The target is a DUF2188 domain-containing protein from Oceanidesulfovibrio marinus.

Target sequence: MAEEVTESYKGQTIKLTPKDEKCSQWALTLLDSEGNEWQHVPMAGDTKESALDRGRQMIDHEEARKG

Starting antibody Fv, numbered sequentially along each chain: VH: QVQLQESGPGLVKPSETLSVTCTVSGGSISSSLYNWGWIRQPPGKGLEWIGSIYADGSAFYNPSLKSRVTISVDTSKNQFSLKLSSVTAADTAVYYCARQGAYGGGGRGLFLPGAFDHWGQGTLVTVSS VL: DIQMTQSPSTLSASVGDSVTITCRASQSVGSYLAWYQQKPGKAPKLLIYKASSLQSGVPSRFSGSGSGTEFTLTISSLQPDDFATYYCQQLYSSPLTFGQGTKLEIK

Here is the predicted structure of the unmutated complex.
């Protein structure tokens, strides 16, 4: 059974959704600190860990851009 | 401005491998803001997404083509490439490379497109005996 | 796979008219939808991203609306340069599918 996984990161929420039964393709959704969705990546990684790391990198890049 | 240009043989024999390379100029392929895609269009027909790749080599493919397609990236040459094996006449198409914004806008009031915002001019590849 | 269906397939209109093209998704894609314009022999050009945001350099007579499964592209006060084929594309779920296209022809 493949289910959505969530992680809190720097006040935001990273949601990972497996797209196949083998959990070899993961989608990513990012919610800001107010709960607003600002990013969705349908092909974020081929493992949960790589998709999660991509989500963290996206948040880090966005926070650094805002300065 | 970023520019993309496809190159490769325009004629491929059936059962052989179709190969197209996209050269990126005016920007770096290694940017974490974007991923890089291949889209094709048979003459007179619609658009089909083939697959996309990140600069770190992570590639994703349309399931309809996954067994025959490989996308690769060479960051030192600022290029990414498409190979499609075992081609038939159905693979005759204009092949486009394109850049996709990998991130939505960060914070309030700032947005990146999240769509394919820059395209190469396309190259016709004909599969014929 | 999420199927994207455009209507109409062909639309005839005159310079100065306003037209609407519809794109329907077989399941919700949220707001992750783009519209492209393509002229013969040329690559598609991004017009609208995230359902309603206008790409830089695109005239304001182009607008997009919708969310979920139903989306529209509206072109007000058609100009000669607007006669082209238009595609929608969902960007929510792999594979990233396009609609079949709508050809906008001069009447």
């Amino acid at each position: 059974m493949a289910e959505e996984v969530t992680e809190s990161y720097k006040g935001q929420t990273i949601k990972l959704t497996p797209k196949d039964e083998k959990c070899s393709q993961w989608a990513l959704t990012l919610l800001d600190s107010e709960g607003n969705e600002w990013q969705h990546v349908p092909m974020a990684g081929d493992t949960k860990e790589s998709a999660l790391d991509r989500g963290r990198q996206m948040i880090d890049h966005e926070e650094a851009r805002k300065g | 401005q970023v520019q993309l240009q496809e190159s490769g043989p325009g004629l491929v024999k059936p059962s052989e491998t179709l190969s197209v390379t996209c050269t990126v100029s005016g920007g770096s392929i290694s940017s974490s803001l974007y991923n890089w895609g291949w889209i094709r269009q048979p003459p007179g027909k619609g658009l089909e997404w083939i697959g996309s790749i990140y600069a770190d080599g992570s590639a994703f493919y349309n399931p309809s083509l996954k067994s025959r397609v490989t996308i690769s990236v060479d960051t030192s040459k600022n290029q990414f490439s498409l190979k499609l094996s075992s081609v038939t006449a159905a693979d005759t198409a204009v092949y486009y490379c394109a850049r996709q914004g990998a991130y939505g806008g960060g914070g309030r009031g700032l947005f990146l497109p999240g769509a394919f915002d820059h395209w190469g001019q396309g190259t016709l590849v004909t599969v014929s005996s | 796979d999420i199927q994207m269906t455009q209507s109409p397939s062909t639309l005839s209109a005159s310079v100065g008219d306003s037209v609407t093209i519809t794109c329907r998704a077989s399941q919700s894609v949220g707001s992750y939808l783009a519209w492209y314009q393509q002229k013969p022999g040329k690559a598609p050009k991004l017009l609208i991203y995230k359902a309603s945001s206008l790409q830089s350099g695109v005239p304001s007579r182009f607008s997009g609306s919708g969310s979920g499964t139903e989306f529209t592209l509206t072109i007000s006060s058609l100009q000669p340069d607007d006669f082209a084929t238009y595609y929608c594309q969902q960007l929510y779920s792999s594979p990233l599918t396009f609609g079949q296209g709508t050809k906008l022809e001069i009447k």

All structures and binding effects described here are predictions, and they may be mistaken.

Round 1 introduced H:G109P and H:F111T (H: and L: mark the antibody's heavy and light chains, and target residues have no prefix). The variant outperformed the starting design in silico and became the template. Neither CDR-H3 position had made a steady contact before. H:Pro109 now rested against Arg65, while H:Thr111 found no lasting partner. Proline restricts a backbone that glycine leaves flexible and may have steadied the loop, although the two mutations were not tested separately.

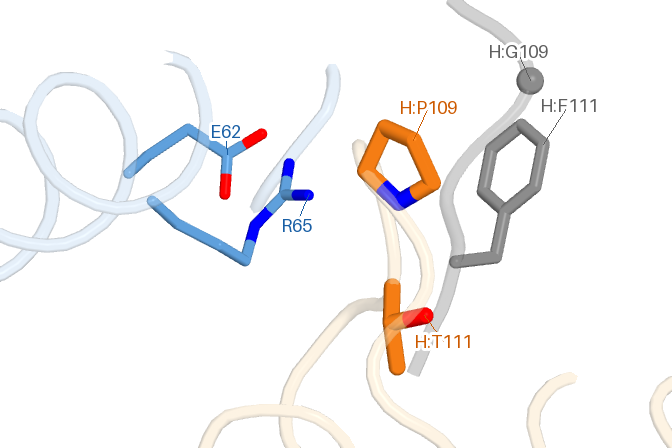
H:G109P and H:F111T are shown with Glu62 and Arg65, with old side chains in gray, new ones in orange and target residues in blue. Throughout, dashed lines are the polar contacts of just the one model drawn; the text follows the consensus of the predictions, so the two can differ.

Round 2 paired H:D56K with L:S93G, which was computed to be unfavorable, so the template stood. In CDR-H2, H:Asp56 had formed a salt bridge with Arg54, whereas the lysine only grazed Ser50. L:Gly93 gave up a faint contact with Pro42, and H:Tyr54 lost its hydrogen bond to the Met43 backbone. New CDR-H1 contacts evidently did not compensate. Replacing an arginine's acidic partner with another positive charge was a likely cost.

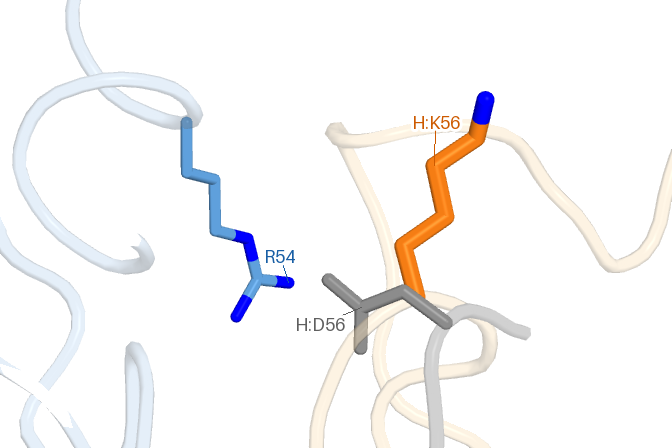
H:D56K is shown with Arg54.

In round 3, H:Y54D, H:A102N and H:L112Y together underperformed by a wide margin in silico and were discarded. No reliable binding arrangement emerged. In the template, H:Tyr54 had hydrogen-bonded to the Met43 backbone and leaned on Arg54, while the two CDR-H3 residues made little or no contact. A charge beside the nonpolar Met43 may have been poorly accommodated, but the cause could not be isolated.

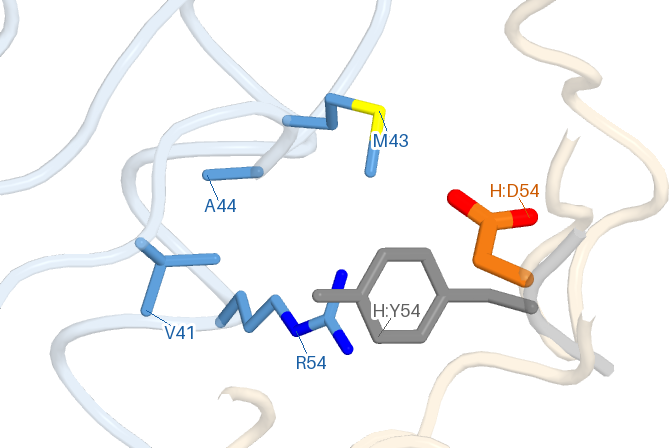
H:Y54D is shown with Val41, Met43, Ala44 and Arg54.

Round 4 combined H:S52T, H:A59F and L:L96R. The set was computed to be strongly unfavorable and was dropped. The complex could not be modelled with confidence, leaving only the old contacts as a guide. H:Ser52 and H:Ala59 had brushed Met43 and Asp46, respectively, and L:Leu96 in CDR-L3 had packed against Met43. All three replacements were larger, and the arginine plausibly forced a charge into a hydrophobic contact.

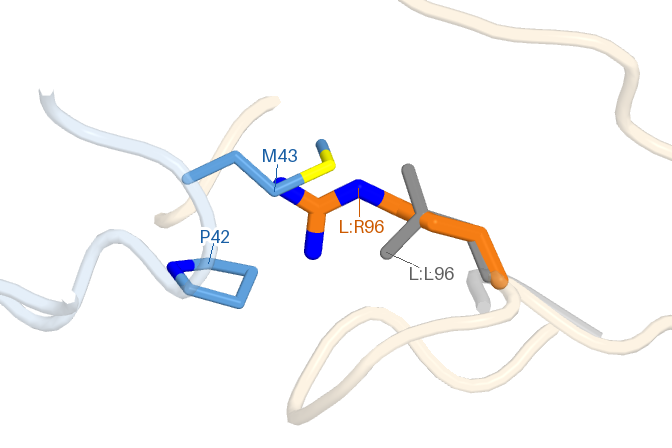
L:L96R is shown with Pro42 and Met43, with the variant laid onto the earlier design's pose.

Round 5 brought in H:G104D, H:T111F and L:L91D, and this variant outperformed the template in silico and replaced it. Two CDR-H3 positions that had lacked steady contacts became engaged. H:Asp104 formed a salt bridge with Arg65, and the restored H:Phe111 lay against His61 while its backbone hydrogen-bonded to Gln39. Light-chain residue 91 barely reached Pro42 before or after. The charge pair and the ring contact were the likeliest sources of the gain. Phenylalanine had been idle at this position in the starting design, so its role apparently depended on the surrounding loop.

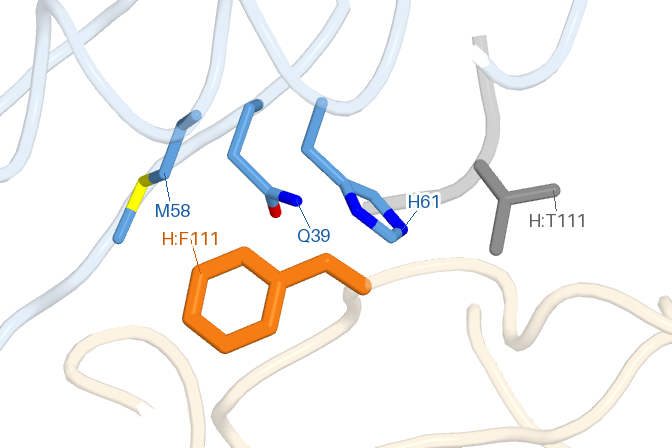
H:T111F is shown with Gln39, Met58 and His61, with the old binder laid onto the new pose.

Round 6 tested H:P109G, H:F111Y and L:D91V, which underperformed in silico and were not kept. The backbone hydrogen bond from H:Pro109 to His61 disappeared, and the glycine merely skimmed Glu62 and Arg65. H:Tyr111 touched Gln39 but no longer His61, while L:Val91 remained marginal. Arg65 also lost its contacts with H:Asp104 and H:Arg108, although neither had been mutated. This spread of losses suggested that CDR-H3 worked as a unit whose shape mattered.

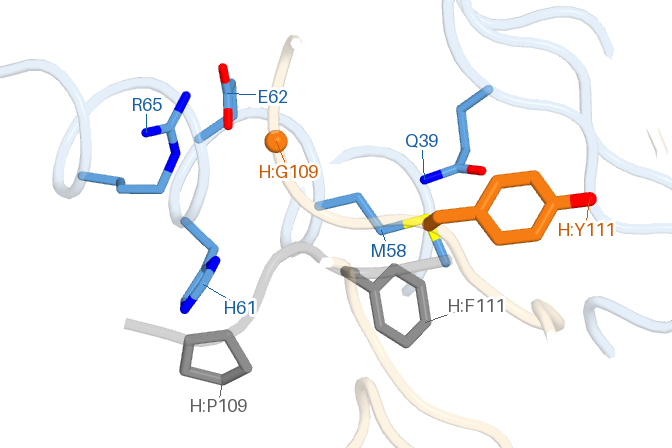
H:F111Y and H:P109G are shown with Gln39, Met58, His61, Glu62 and Arg65.

The mutations of round 7, H:S32W and L:Y92T, were computed to be unfavorable and left the template unchanged. In CDR-H1, H:Ser32 had hydrogen-bonded to Gln57 and, through its backbone, to Arg54. Tryptophan instead covered Gln57, Met58 and His61, apparently displacing H:Leu33 from part of that surface. L:Thr92 retained the backbone hydrogen bond to His40 but lacked the tyrosine's packing. H:Arg108 gained a salt bridge to Glu62, while H:Asp104 lost its own to Arg65. The larger ring seemed to exchange contacts more than add them.

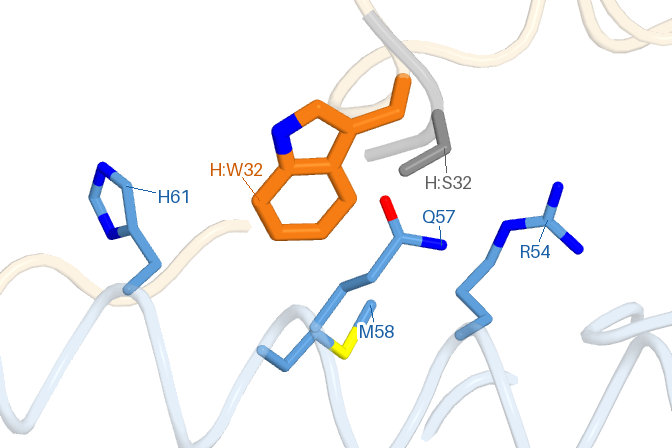
H:S32W is shown with Arg54, Gln57, Met58 and His61.

Round 8 made H:L33Q, H:R108W and H:F111A. The variant underperformed badly in silico and was set aside. H:Leu33 had spanned Gln57, Met58 and His61, but glutamine engaged only His61, despite adding a hydrogen bond there. H:Trp108 also settled on His61, abandoning the arginine's contacts with Ala64 and Arg65, and H:Ala111 reached only Gln39. Thinner nonpolar coverage of the target's helix was a reasonable explanation.

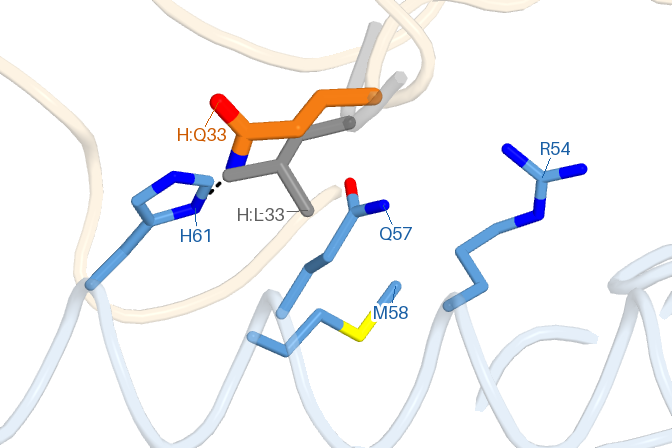
H:L33Q is shown with Arg54, Gln57, Met58 and His61.

For round 9, H:F60L, H:P109F and H:L112F were computed to be highly unfavorable, and the template was retained. The variant had no dependable docked structure. H:Phe60 in CDR-H2 had covered Gln25, Met43 and Gly45, H:Pro109 had bonded to His61 through its backbone, and H:Leu112 had scarcely touched Gln39. All three positions stayed hydrophobic, which suggested that side-chain shape or loop geometry mattered as well.

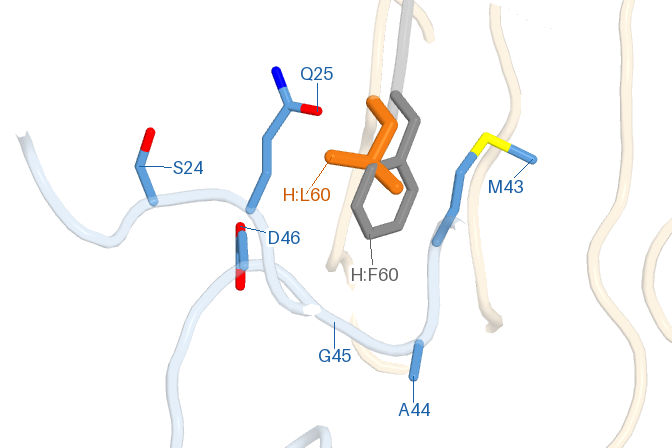
H:F60L is shown with Ser24, Gln25, Met43, Ala44, Gly45 and Asp46.

Round 10 applied H:N35D, H:Y54V and H:R108L, which were computed to be favorable and were carried forward as the new template. In CDR-H1, H:Asn35 had only grazed Met43, whereas aspartate formed a salt bridge with Arg54. H:Val54 gave up the tyrosine's hydrogen bond and its contacts with Ala44 and Arg54, and packed directly on Met43. H:Leu108 lay across His61, Ala64 and Arg65, removing a positive charge from beside Arg65.

Nearby, H:Asp56 gained hydrogen bonds to Ser50 and the Asp46 backbone, though it came close to Asp46's like charge, and H:Ser32 and H:Leu33 lost some helix contacts. The smaller valine may have opened a path between H:Asp35 and Arg54, but no single mutation could be credited.

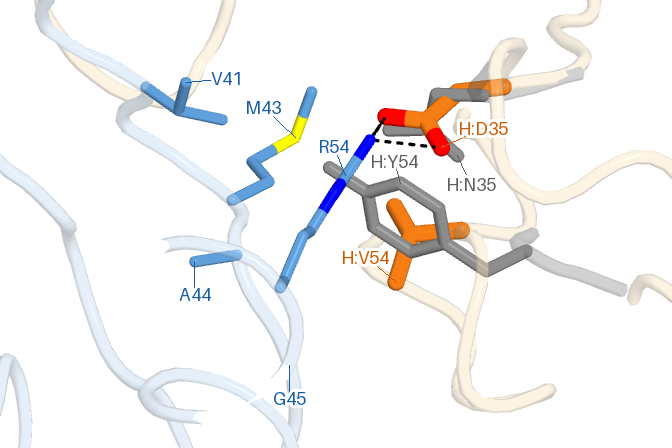
H:Y54V and H:N35D are shown with Val41, Met43, Ala44, Gly45 and Arg54.

With H:D35M, H:S58K and L:Y92L, round 11 greatly underperformed in silico, and the template stayed. No trustworthy complex was obtained. Methionine could not replace the salt bridge from H:Asp35 to Arg54, lysine added bulk where H:Ser58 had fitted against Asp46, and leucine removed the ring that L:Tyr92 had laid on His40. Any of these could have contributed.

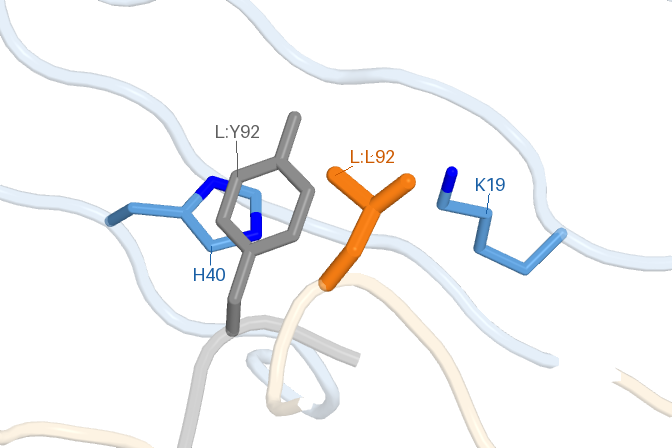
L:Y92L is shown with Lys19 and His40.

Round 12 introduced H:F60R, H:L108I and H:L110Y, a combination computed to be very unfavorable and not adopted. H:Arg60 still met Gln25 and Met43, and it hydrogen-bonded to the Gly45 backbone. The clearer losses were in CDR-H3. H:Ile108 hardly reached Arg65, H:Tyr110 lay on Trp38 where leucine had touched Arg65, and H:Phe111 left Gln57 and His61. The loop appeared to have loosened its hold on the helix.

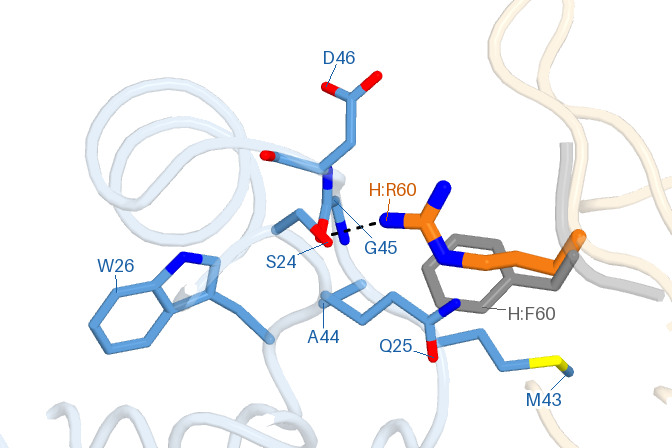
H:F60R is shown with Ser24, Gln25, Trp26, Met43, Ala44, Gly45 and Asp46.

In round 13, H:A55Q, H:F60N and H:L108T underperformed in silico and were rejected. H:Gln55 contacted Arg54 just as alanine had. H:Asn60 hydrogen-bonded to Gln25 and kept Met43 but lost Gly45. H:Thr108 held only Arg65, and H:Phe111 again lost Gln57 and His61. The smaller polar side chains probably covered too little surface for the new hydrogen bond to compensate.

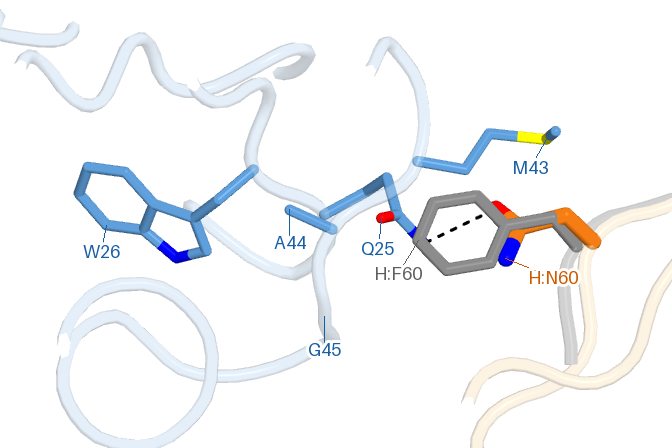
H:F60N is shown with Gln25, Trp26, Met43, Ala44 and Gly45.

Round 14 joined H:D56I, H:F60R and H:F111I. These were computed to be sharply unfavorable, so the template remained. The antibody shifted on the target. H:Ile56 touched Asp53 in place of the aspartate's hydrogen-bonding partners, and H:Arg60 barely met Gln25. H:Ile111 only brushed Gln39, whereas phenylalanine had covered Gln57, Met58 and His61. CDR-H1 gained helix contacts, but both H:Trp49 and H:Val54 lost Met43, suggesting that the cluster around this methionine depended on its neighbors for positioning.

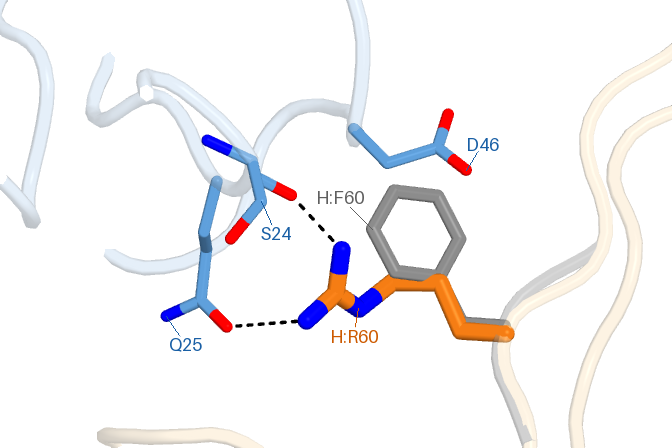
H:F60R is shown with Ser24, Gln25 and Asp46, with the old binder laid onto the new pose.

Round 15 tried H:F60Q and H:L108Y, which underperformed severely in silico and were not retained. H:Gln60 kept Gln25 and Met43 and added a hydrogen bond to Gln25, but lost Gly45. H:Tyr108 kept Ala64 and Arg65, yet both it and H:Phe111 lost touch with His61. These modest changes did not fully explain so large a decline.

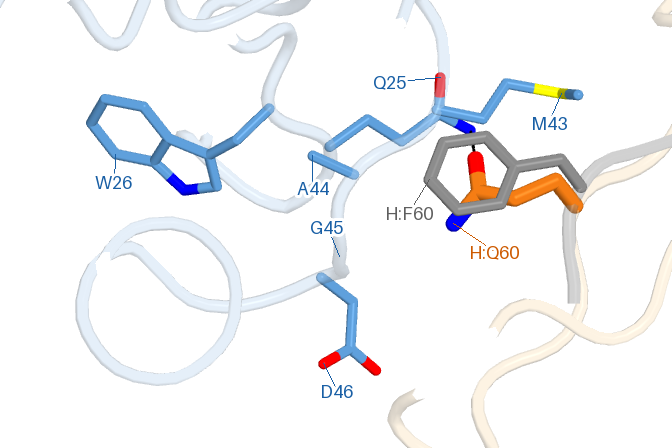
H:F60Q is shown with Gln25, Trp26, Met43, Ala44, Gly45 and Asp46.

The round 10 template was the best design overall. It far outperformed the starting antibody in silico, with a confidently predicted interface, and carried H:N35D, H:Y54V, H:G104D, H:R108L, H:G109P and L:L91D.

Final sequence: VH: QVQLQESGPGLVKPSETLSVTCTVSGGSISSSLYDWGWIRQPPGKGLEWIGSIVADGSAFYNPSLKSRVTISVDTSKNQFSLKLSSVTAADTAVYYCARQGAYDGGGLPLFLPGAFDHWGQGTLVTVSS VL: DIQMTQSPSTLSASVGDSVTITCRASQSVGSYLAWYQQKPGKAPKLLIYKASSLQSGVPSRFSGSGSGTEFTLTISSLQPDDFATYYCQQDYSSPLTFGQGTKLEIK

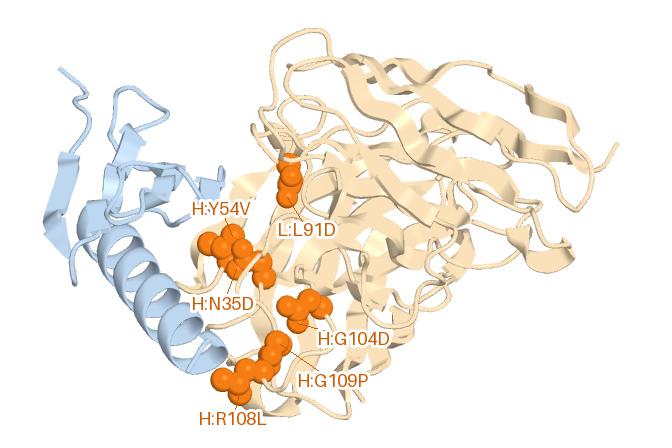
The whole final complex is shown with the target in pale blue, the binder in pale orange and the side chains that differ from the start as orange spheres.

Taken together, the predictions favored a largely nonpolar enclosure for Met43, built from H:Trp49, H:Val54, H:Phe60, L:Ser94 and L:Leu96. Along the helix from Gln57 to Arg65, they favored hydrophobic coverage by H:Leu33, H:Leu108, H:Leu110 and H:Phe111, with H:Pro109 probably shaping the loop. They also favored acidic partners for the target's arginines, H:Asp35 for Arg54 and H:Asp104 for Arg65. Small polar residues, H:Ser32 and H:Asp56, supplied hydrogen bonds, while L:Tyr32 and L:Tyr92 held the region around His40.

The predictions disfavored variants that put positive charge near Arg54 or Met43, pulled CDR-H3 away from His61, or replaced H:Phe60 or L:Tyr92, even when new hydrogen bonds formed. Because every round changed several residues, these preferences were better supported as a pattern than at any single position.